The target is a transmembrane protein from Acidobacteriota, possibly just one domain of it.

Target sequence: MGAWLALWLGLAVWPLTPELQAQSLEYQVKAAFLLNFTKFVDWPAAAFAAPDAPITICVIGDDPFGAILDRTVQGESVNGRAVRARRLVPEANPRSCHVLFISRSEQGSLDLIFAALRGSSTLTVSELPGFTRVGGMIEFLIEDGKVRFYINAAAADAASVKLSSRLLRVAKEVRGAR

Starting binder: MSLTEEVIIEFTKNSYLLDVEEDEDGNVFLEFEDKDGNRIYILVDPRSNKAYVFDEEGDLFMEYLLIRRRRQ

A model of the two together, with the target as the first chain:
Amino acid sequence: MGAWLALWLGLAVWPLTPELQAQSLEYQVKAAFLLNFTKFVDWPAAAFAAPDAPITICVIGDDPFGAILDRTVQGESVNGRAVRARRLVPEANPRSCHVLFISRSEQGSLDLIFAALRGSSTLTVSELPGFTRVGGMIEFLIEDGKVRFYINAAAADAASVKLSSRLLRVAKEVRGAR
Amino acid sequence: MSLTEEVIIEFTKNSYLLDVEEDEDGNVFLEFEDKDGNRIYILVDPRSNKAYVFDEEGDLFMEYLLIRRRRQ
């Protein structure tokens, strides 16, 4: 096992692999959708500690976005509120989050996370398959290489998270609507 | 950051992302909806290092150059 084999592979000038580029674009798109969601959601006034309190987008668990999310929200404001990104360890209290992205690493902790959010108005988002069938509000999926999402409108309504009709029209599927 | 990421970030500020598709040659096609409901179509060509912005009739009305934006 020699450095010459590693150098040969590097000198073959393999640029960024298509798989690595696709993952970067995927999370650029998902980050843009997270910011979009803050523009399409009407939270109750009680969800904010002050009239100028920020809208907080949290990632709990292993962070697939990295700096992409921070760059996406940098300098953004919605309805006079700055948009902030936060990272939470799995044990953190997510109730201060307006949008909570639940990482795949948290699959075994969904019940605990939902219990911690009971009575709050947090928009829950994940890429876990079946997330909207187990009480989640927005589920990302990949269809034909494109980022799509399902919405569980009944779950959002139960949390007093008001989704605009524009957001509902963009979703691939909406559950619990009329 | 890449031209594609910069375009996504810039247009998400005042528009709503609807769709993104990448072809096998690395061209990226983006669709946005502005606040009035009008469609905005964007082609990011990584070879020319340019993004071409079209209105909903398909007429080109803007170009972006990555190099200038990265130096700000």
């Amino acid at each position: 096992m020699g450095a010459w084999l590693a150098l040969w592979l590097g000198l073959a000038v393999w640029p960024l692999t298509p798989e690595l580029q696709a993952q970067s674009l995927e999370y650029q798109v998902k980050a843009a959708f997270l910011l979009n969601f803050t523009k399409f959601v009407d939270w109750p006034a009680a969800a904010f500690a002050a009239p100028d309190a920020p809208i907080t987008i949290c990632v709990i668990g292993d962070d697939p976005f990295g700096a992409i999310l921070d760059r996406t929200v940098q300098g953004e404001s919605v309805n006079g509120r700055a948009v902030r990104a936060r990272r939470l360890v799995p044990e953190a209290n997510p109730r201060s989050c307006h949008v909570l992205f639940i990482s795949r690493s948290e699959q075994g902790s969904l019940d605990l996370i939902f219990a911690a959010l009971r009575g709050s108005s947090t928009l829950t988002v994940s890429e876990l398959p079946g997330f909207t069938r187990v009480g989640g509000m927005i589920e990302f999926l990949i269809e034909d290489g494109k980022v799509r999402f399902y919405i569980n409108a009944a779950a959002a309504d139960a949390a007093s998270v008001k989704l605009s009709s524009r957001l509902l029209r963009v979703a691939k599927e909406v559950r619990g609507a009329r | 950051m890449s031209l594609t990421e910069e375009v996504i970030i810039e247009f998400t500020k005042n528009s709503y992302l609807l769709d993104v598709e990448e072809d096998e040659d690395g061209n990226v096609f983006l669709e946005f909806e502005d606040k009035d409901g009008n469609r905005i179509y964007i082609l990011v060509d990584p070879r020319s290092n340019k993004a071409y912005v079209f209105d909903e009739e398909g007429d080109l009305f803007m170009e972006y150059l990555l190099i200038r934006r990265r130096r700000q």

All structures and binding effects here are computed, and none has been measured.

What is the net effect of the mutations I9R, L18F and D34T on the starting binder, our first template? Its Ile9 rests against the target's Arg71 and Thr72, Leu18 grazes Phe33 and Val170, and Asp34 has a backbone hydrogen bond with Arg166. The prediction is a large loss in binding, with no reliable pose. An arginine beside the target's Arg71 may be repelled, though any of the three could be responsible.

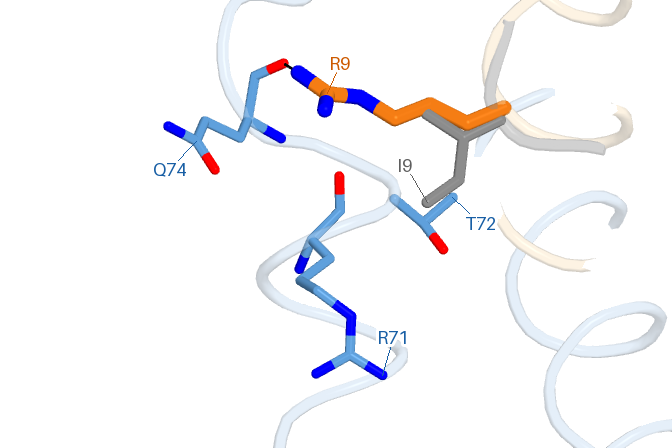
I9R near the target's Arg71, Thr72 and Gln74, with the old side chain gray, the new one orange and target residues blue. Throughout, dashed lines are the polar contacts of just the one model drawn; some don't hold up in repeat predictions, and the text doesn't count them.

Is the binder improved by I9V and T12I? Like Ile9, Thr12 is in the first helix, where it touches the target's Ala32 and Leu35 and has a backbone hydrogen bond with Lys39. It appears not: predicted binding is far worse, and the binder cannot be placed with confidence. Valine may reach less well, or position 12 may need a polar group.

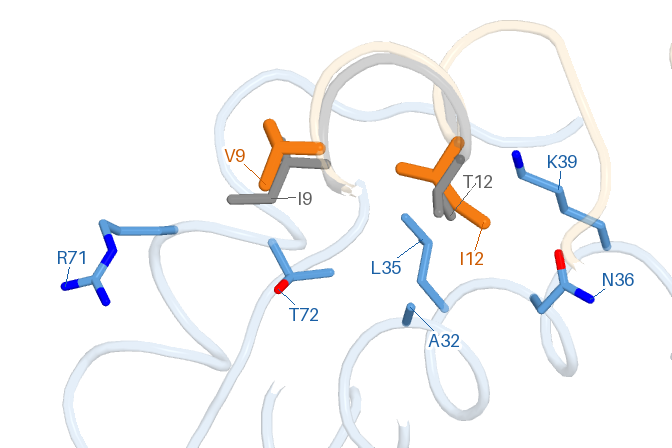
T12I and I9V with the target's Ala32, Leu35, Asn36, Lys39, Arg71 and Thr72.

Should we worry about V20A and M62A? Val20, in the binder's first strand, lies against the target's Leu25 and Val29, while Met62 has no stable target contact. No, binding is expected to improve, and this becomes the template. Ala20 only brushes the target's Val29 and Lys146, and the binder's Leu17 and Glu22 lose their packing on Phe33 and Leu25, respectively. These thinner contacts do not explain the gain.

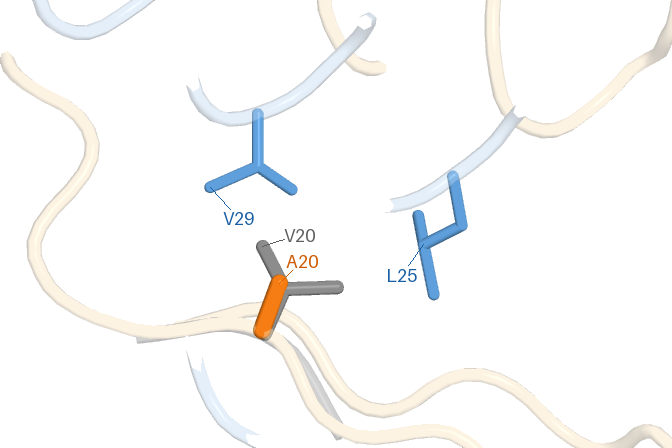
V20A beside the target's Leu25 and Val29.

What do T12N, E31L and F61I do to binding? Only Thr12 holds the target, at Leu35 and through its backbone bond with Lys39. They give a predicted gain, and all three join the template. Asn12 keeps the backbone bond and adds a hydrogen bond to the target's Asn36, while the binder's Leu17 regains Phe33. Pairing two amides plausibly helps, although Leu31 and Ile61 could contribute indirectly.

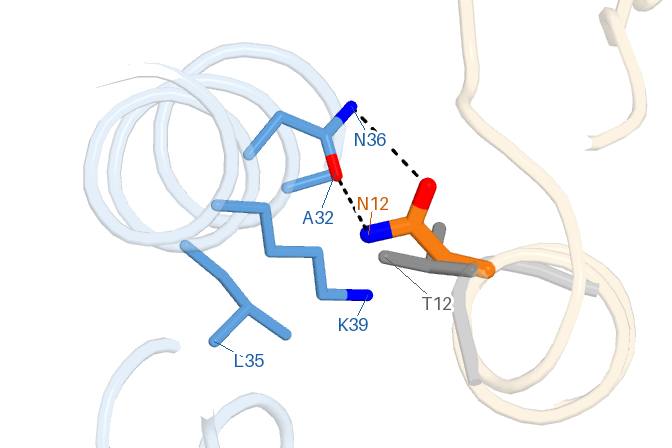
T12N among the target's Ala32, Leu35, Asn36 and Lys39.

Do T4S and N14T make a better binder? In the first helix, Thr4 skims the target's Leu25 and Gln28, and Asn14 has no lasting contact. Apparently not: modelled binding falls steeply, and no dependable pose emerges. Such sparse contacts offer little explanation, though a branched threonine at 14 might disturb the helix.

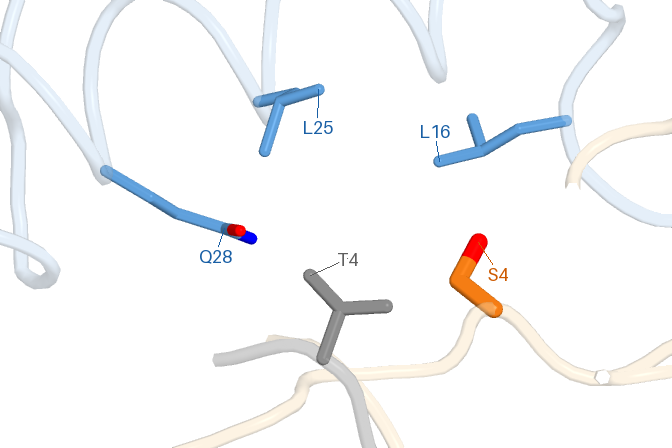
T4S, overlaid on the template's pose, near the target's Leu16, Leu25 and Gln28.

Could Y16A, L18R and E22F wreck binding? All lie in the binder's first strand: Tyr16 nestles against the target's Asn36, Lys39, Phe40 and Arg166, Leu18 meets Val170, and Glu22 just reaches Leu25. Yes, binding is predicted to worsen greatly, leaving the pose uncertain. Removing a broad aromatic ring and putting a charge beside a valine are both likely costs.

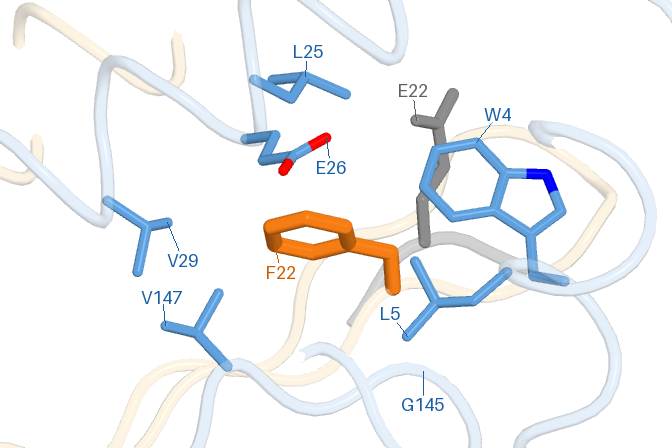
E22F with nearby target residues, including Leu25, Glu26, Val29 and Val147.

What is the net effect of N12L, Y16E and D34Y? Asn12 bonds with the target's Asn36 and Lys39, Tyr16 covers the patch around Phe40, and Asp34 has its backbone bond with Arg166. A large loss is computed, without a convincing pose. Leucine cannot form a side-chain hydrogen bond, and glutamate, despite the positive charges nearby, probably cannot replace the ring's packing.

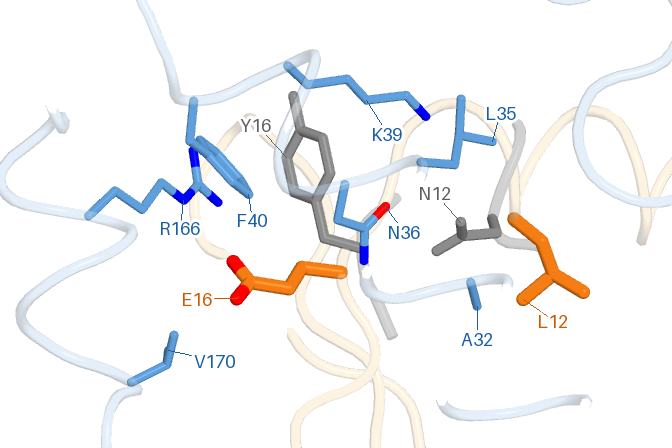
Y16E and N12L, overlaid on the template's pose, near the target's Asn36, Lys39, Phe40 and Arg166.

Is the template improved by L18I, E33V and K35M? Its Leu18 sits on the target's Val170, Glu33 forms salt bridges with Arg166 and Arg169, and Lys35 lightly touches Arg166. It seems not, as predicted binding is much worse. Ile18 only grazes the target's Phe33 and Val170, and Val33 and Met35 make no steady contact. The binder's Tyr16 and Asp34 also let go of Arg166, and Tyr16 of Asn36. Losing this network probably outweighs a new hydrogen bond from the binder's Ser2 to the target's Gln28.

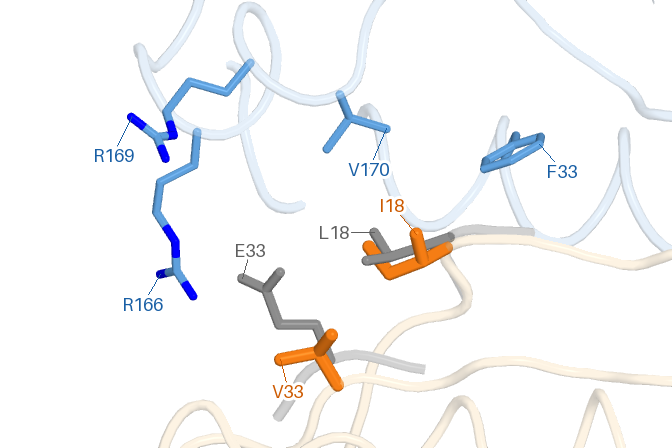
L18I and E33V with the target's Phe33, Arg166, Arg169 and Val170.

Are L17Y, D19T and E21A cause for concern? Leu17 fits against the target's Val29, Ala32 and Phe33, with a backbone hydrogen bond to Asn36. The binder's Asp19 pairs with the target's Lys146 and Arg148, and Glu21 with Lys146. Yes, a severe drop in binding is predicted, and no pose is trustworthy. Both acids facing this basic patch are gone, and tyrosine may be too bulky for leucine's place.

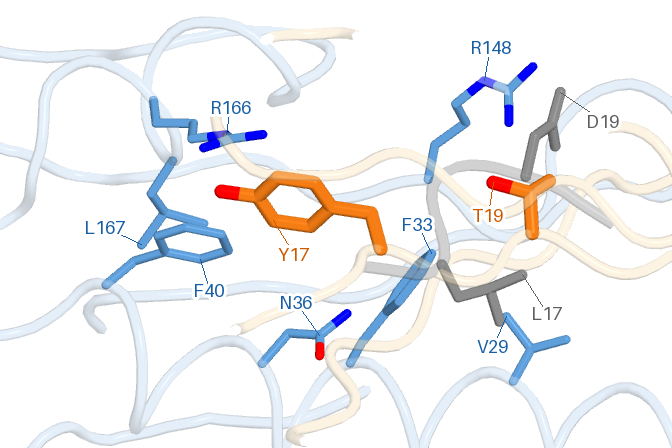
L17Y and D19T, overlaid on the template's pose, near the target's Val29, Phe33, Asn36 and Arg148.

How does binding respond to D19E and F54Y? Asp19 bridges the target's Lys146 and Arg148, whereas Phe54 makes no regular target contact. The model gives a large loss and cannot settle on a pose. The charge is preserved, so the extra length of glutamate may spoil the geometry, or Tyr54 may upset the binder's fold.

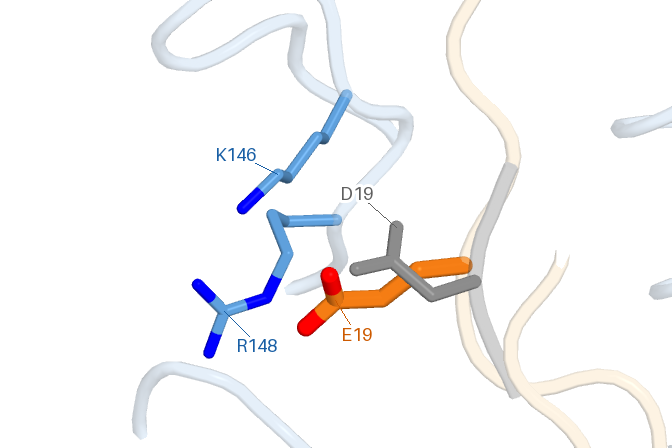
D19E beside the target's Lys146 and Arg148.

Does T4S help when paired with R71N? Thr4 skims the target's Leu25 and Gln28, and the binder's own Arg71, in its tail, has no stable partner on the target. It appears not: computed binding is far weaker and the placement unreliable. The contacts do not account for this step.

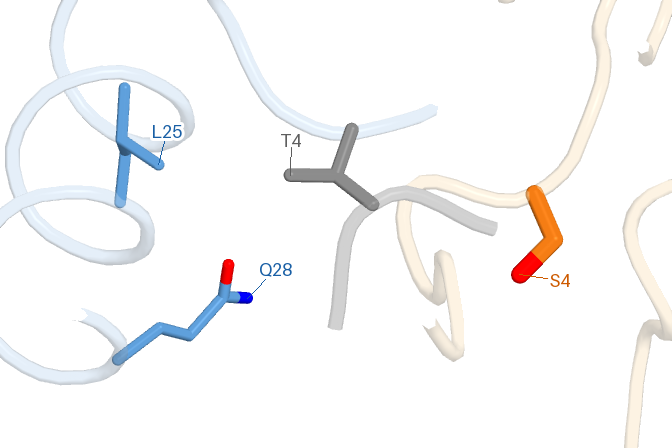
T4S, overlaid on the template's pose, beside the target's Leu25 and Gln28.

Might K13S, Y16W and A20E harm binding? Lys13 brushes the target's Lys39 and Glu76, Tyr16 lies on Asn36, Lys39, Phe40 and Arg166, and Ala20 now rests on Leu25. Yes, the predicted harm is large. The pose shifts, and Trp16 trades the target's Lys39 and Arg166 for Leu167 and Val170. The binder's Ser13 hydrogen-bonds with the target's Lys39 and Glu76, while Glu20 touches Leu25, Val29 and Lys146 and bonds to the Val147 backbone. The larger side chains may gain contacts only by pushing the binder out of a better position.

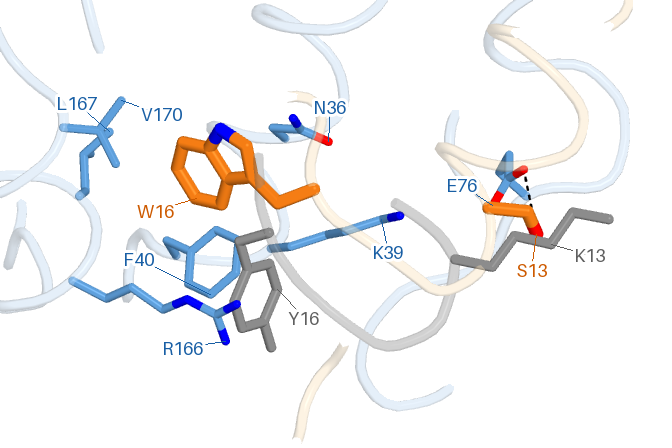
Y16W and K13S with the target's Asn36, Lys39, Phe40, Glu76, Arg166, Leu167 and Val170.

What is the net result of I9S, L18M and E33D? Ile9 leans on the target's Arg71 and Thr72, Leu18 on Val170, and Glu33 pairs with Arg166 and Arg169. It is a large predicted loss. Met18 still meets the target's Val170, but Ser9 loses contact and Asp33 keeps only the Arg166 bridge. The two shortened side chains probably lack the reach.

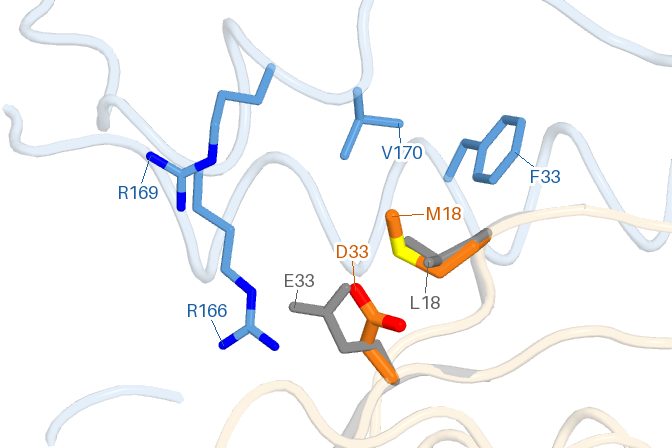
L18M and E33D with the target's Phe33, Arg166, Arg169 and Val170.

Is the binder improved by T4S together with L65D and I67E? Thr4 is only lightly in touch with the target's Leu25 and Gln28, and neither Leu65 nor Ile67 engages the target. It appears so: predicted binding improves, making this the template. The binder's Ser4, Ser2 and Glu5 all gain hydrogen bonds with the target's Gln28, the last through a backbone bond. The new acids make no steady contact, but might suit the target's many basic residues. Since T4S also appears in two losing steps, its companions evidently matter, and it cannot take the credit alone.

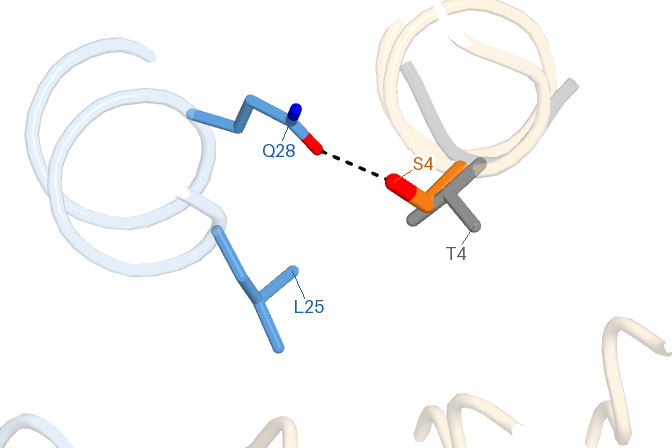
T4S beside the target's Leu25 and Gln28.

Should N12D and L17I worry us? Asn12 hydrogen-bonds with the target's Asn36 and Lys39, and Leu17 lies against Val29 and Phe33. Yes, binding is expected to be far worse, with no credible pose. Both mutations preserve size, but aspartate loses the amide's hydrogen-bond donor and isoleucine branches nearer the backbone, and either could spoil a close fit.

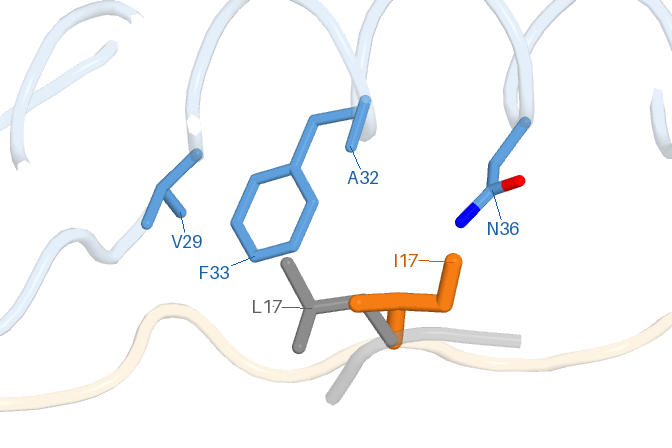
L17I, overlaid on the template's pose, near the target's Val29, Ala32, Phe33 and Asn36.

The best design is therefore the template carrying T4S, T12N, V20A, E31L, F61I, M62A, L65D and I67E. It is predicted to bind far better than the start, and its interface is modelled with confidence.

Final binder: MSLSEEVIIEFNKNSYLLDAEEDEDGNVFLLFEDKDGNRIYILVDPRSNKAYVFDEEGDLIAEYDLERRRRQ

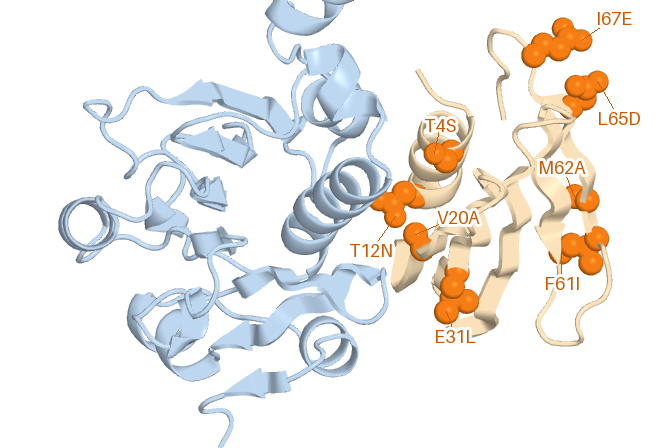
The final complex, with the target pale blue, the binder pale orange and side chains that differ from the start as orange spheres.

Because every step combines mutations, the preferences at single positions are inferences. In the binder's first helix, the predictions favor small polar residues at 2 and 4 facing the target's Gln28, Glu5 and Ile9 against its Arg71, and an amide at 12 for its Asn36. Along the first strand, they favor Tyr16 on the target's Lys39, Phe40 and Arg166, Leu17 on Val29 and Phe33, Leu18 on Val170, and a small residue at 20 beside Leu25. The target's basic patches call for acids: Asp19 and Glu21 for its Lys146 and Arg148, and Glu33 for its Arg166, supported by the backbone bond of the binder's Asp34.

The predictions argue against removing or resizing the acids at binder positions 19 and 33, shrinking or charging Ile9, placing a hydrophobic or acidic residue at 12, and replacing Tyr16, Leu17 or Leu18, even with close relatives.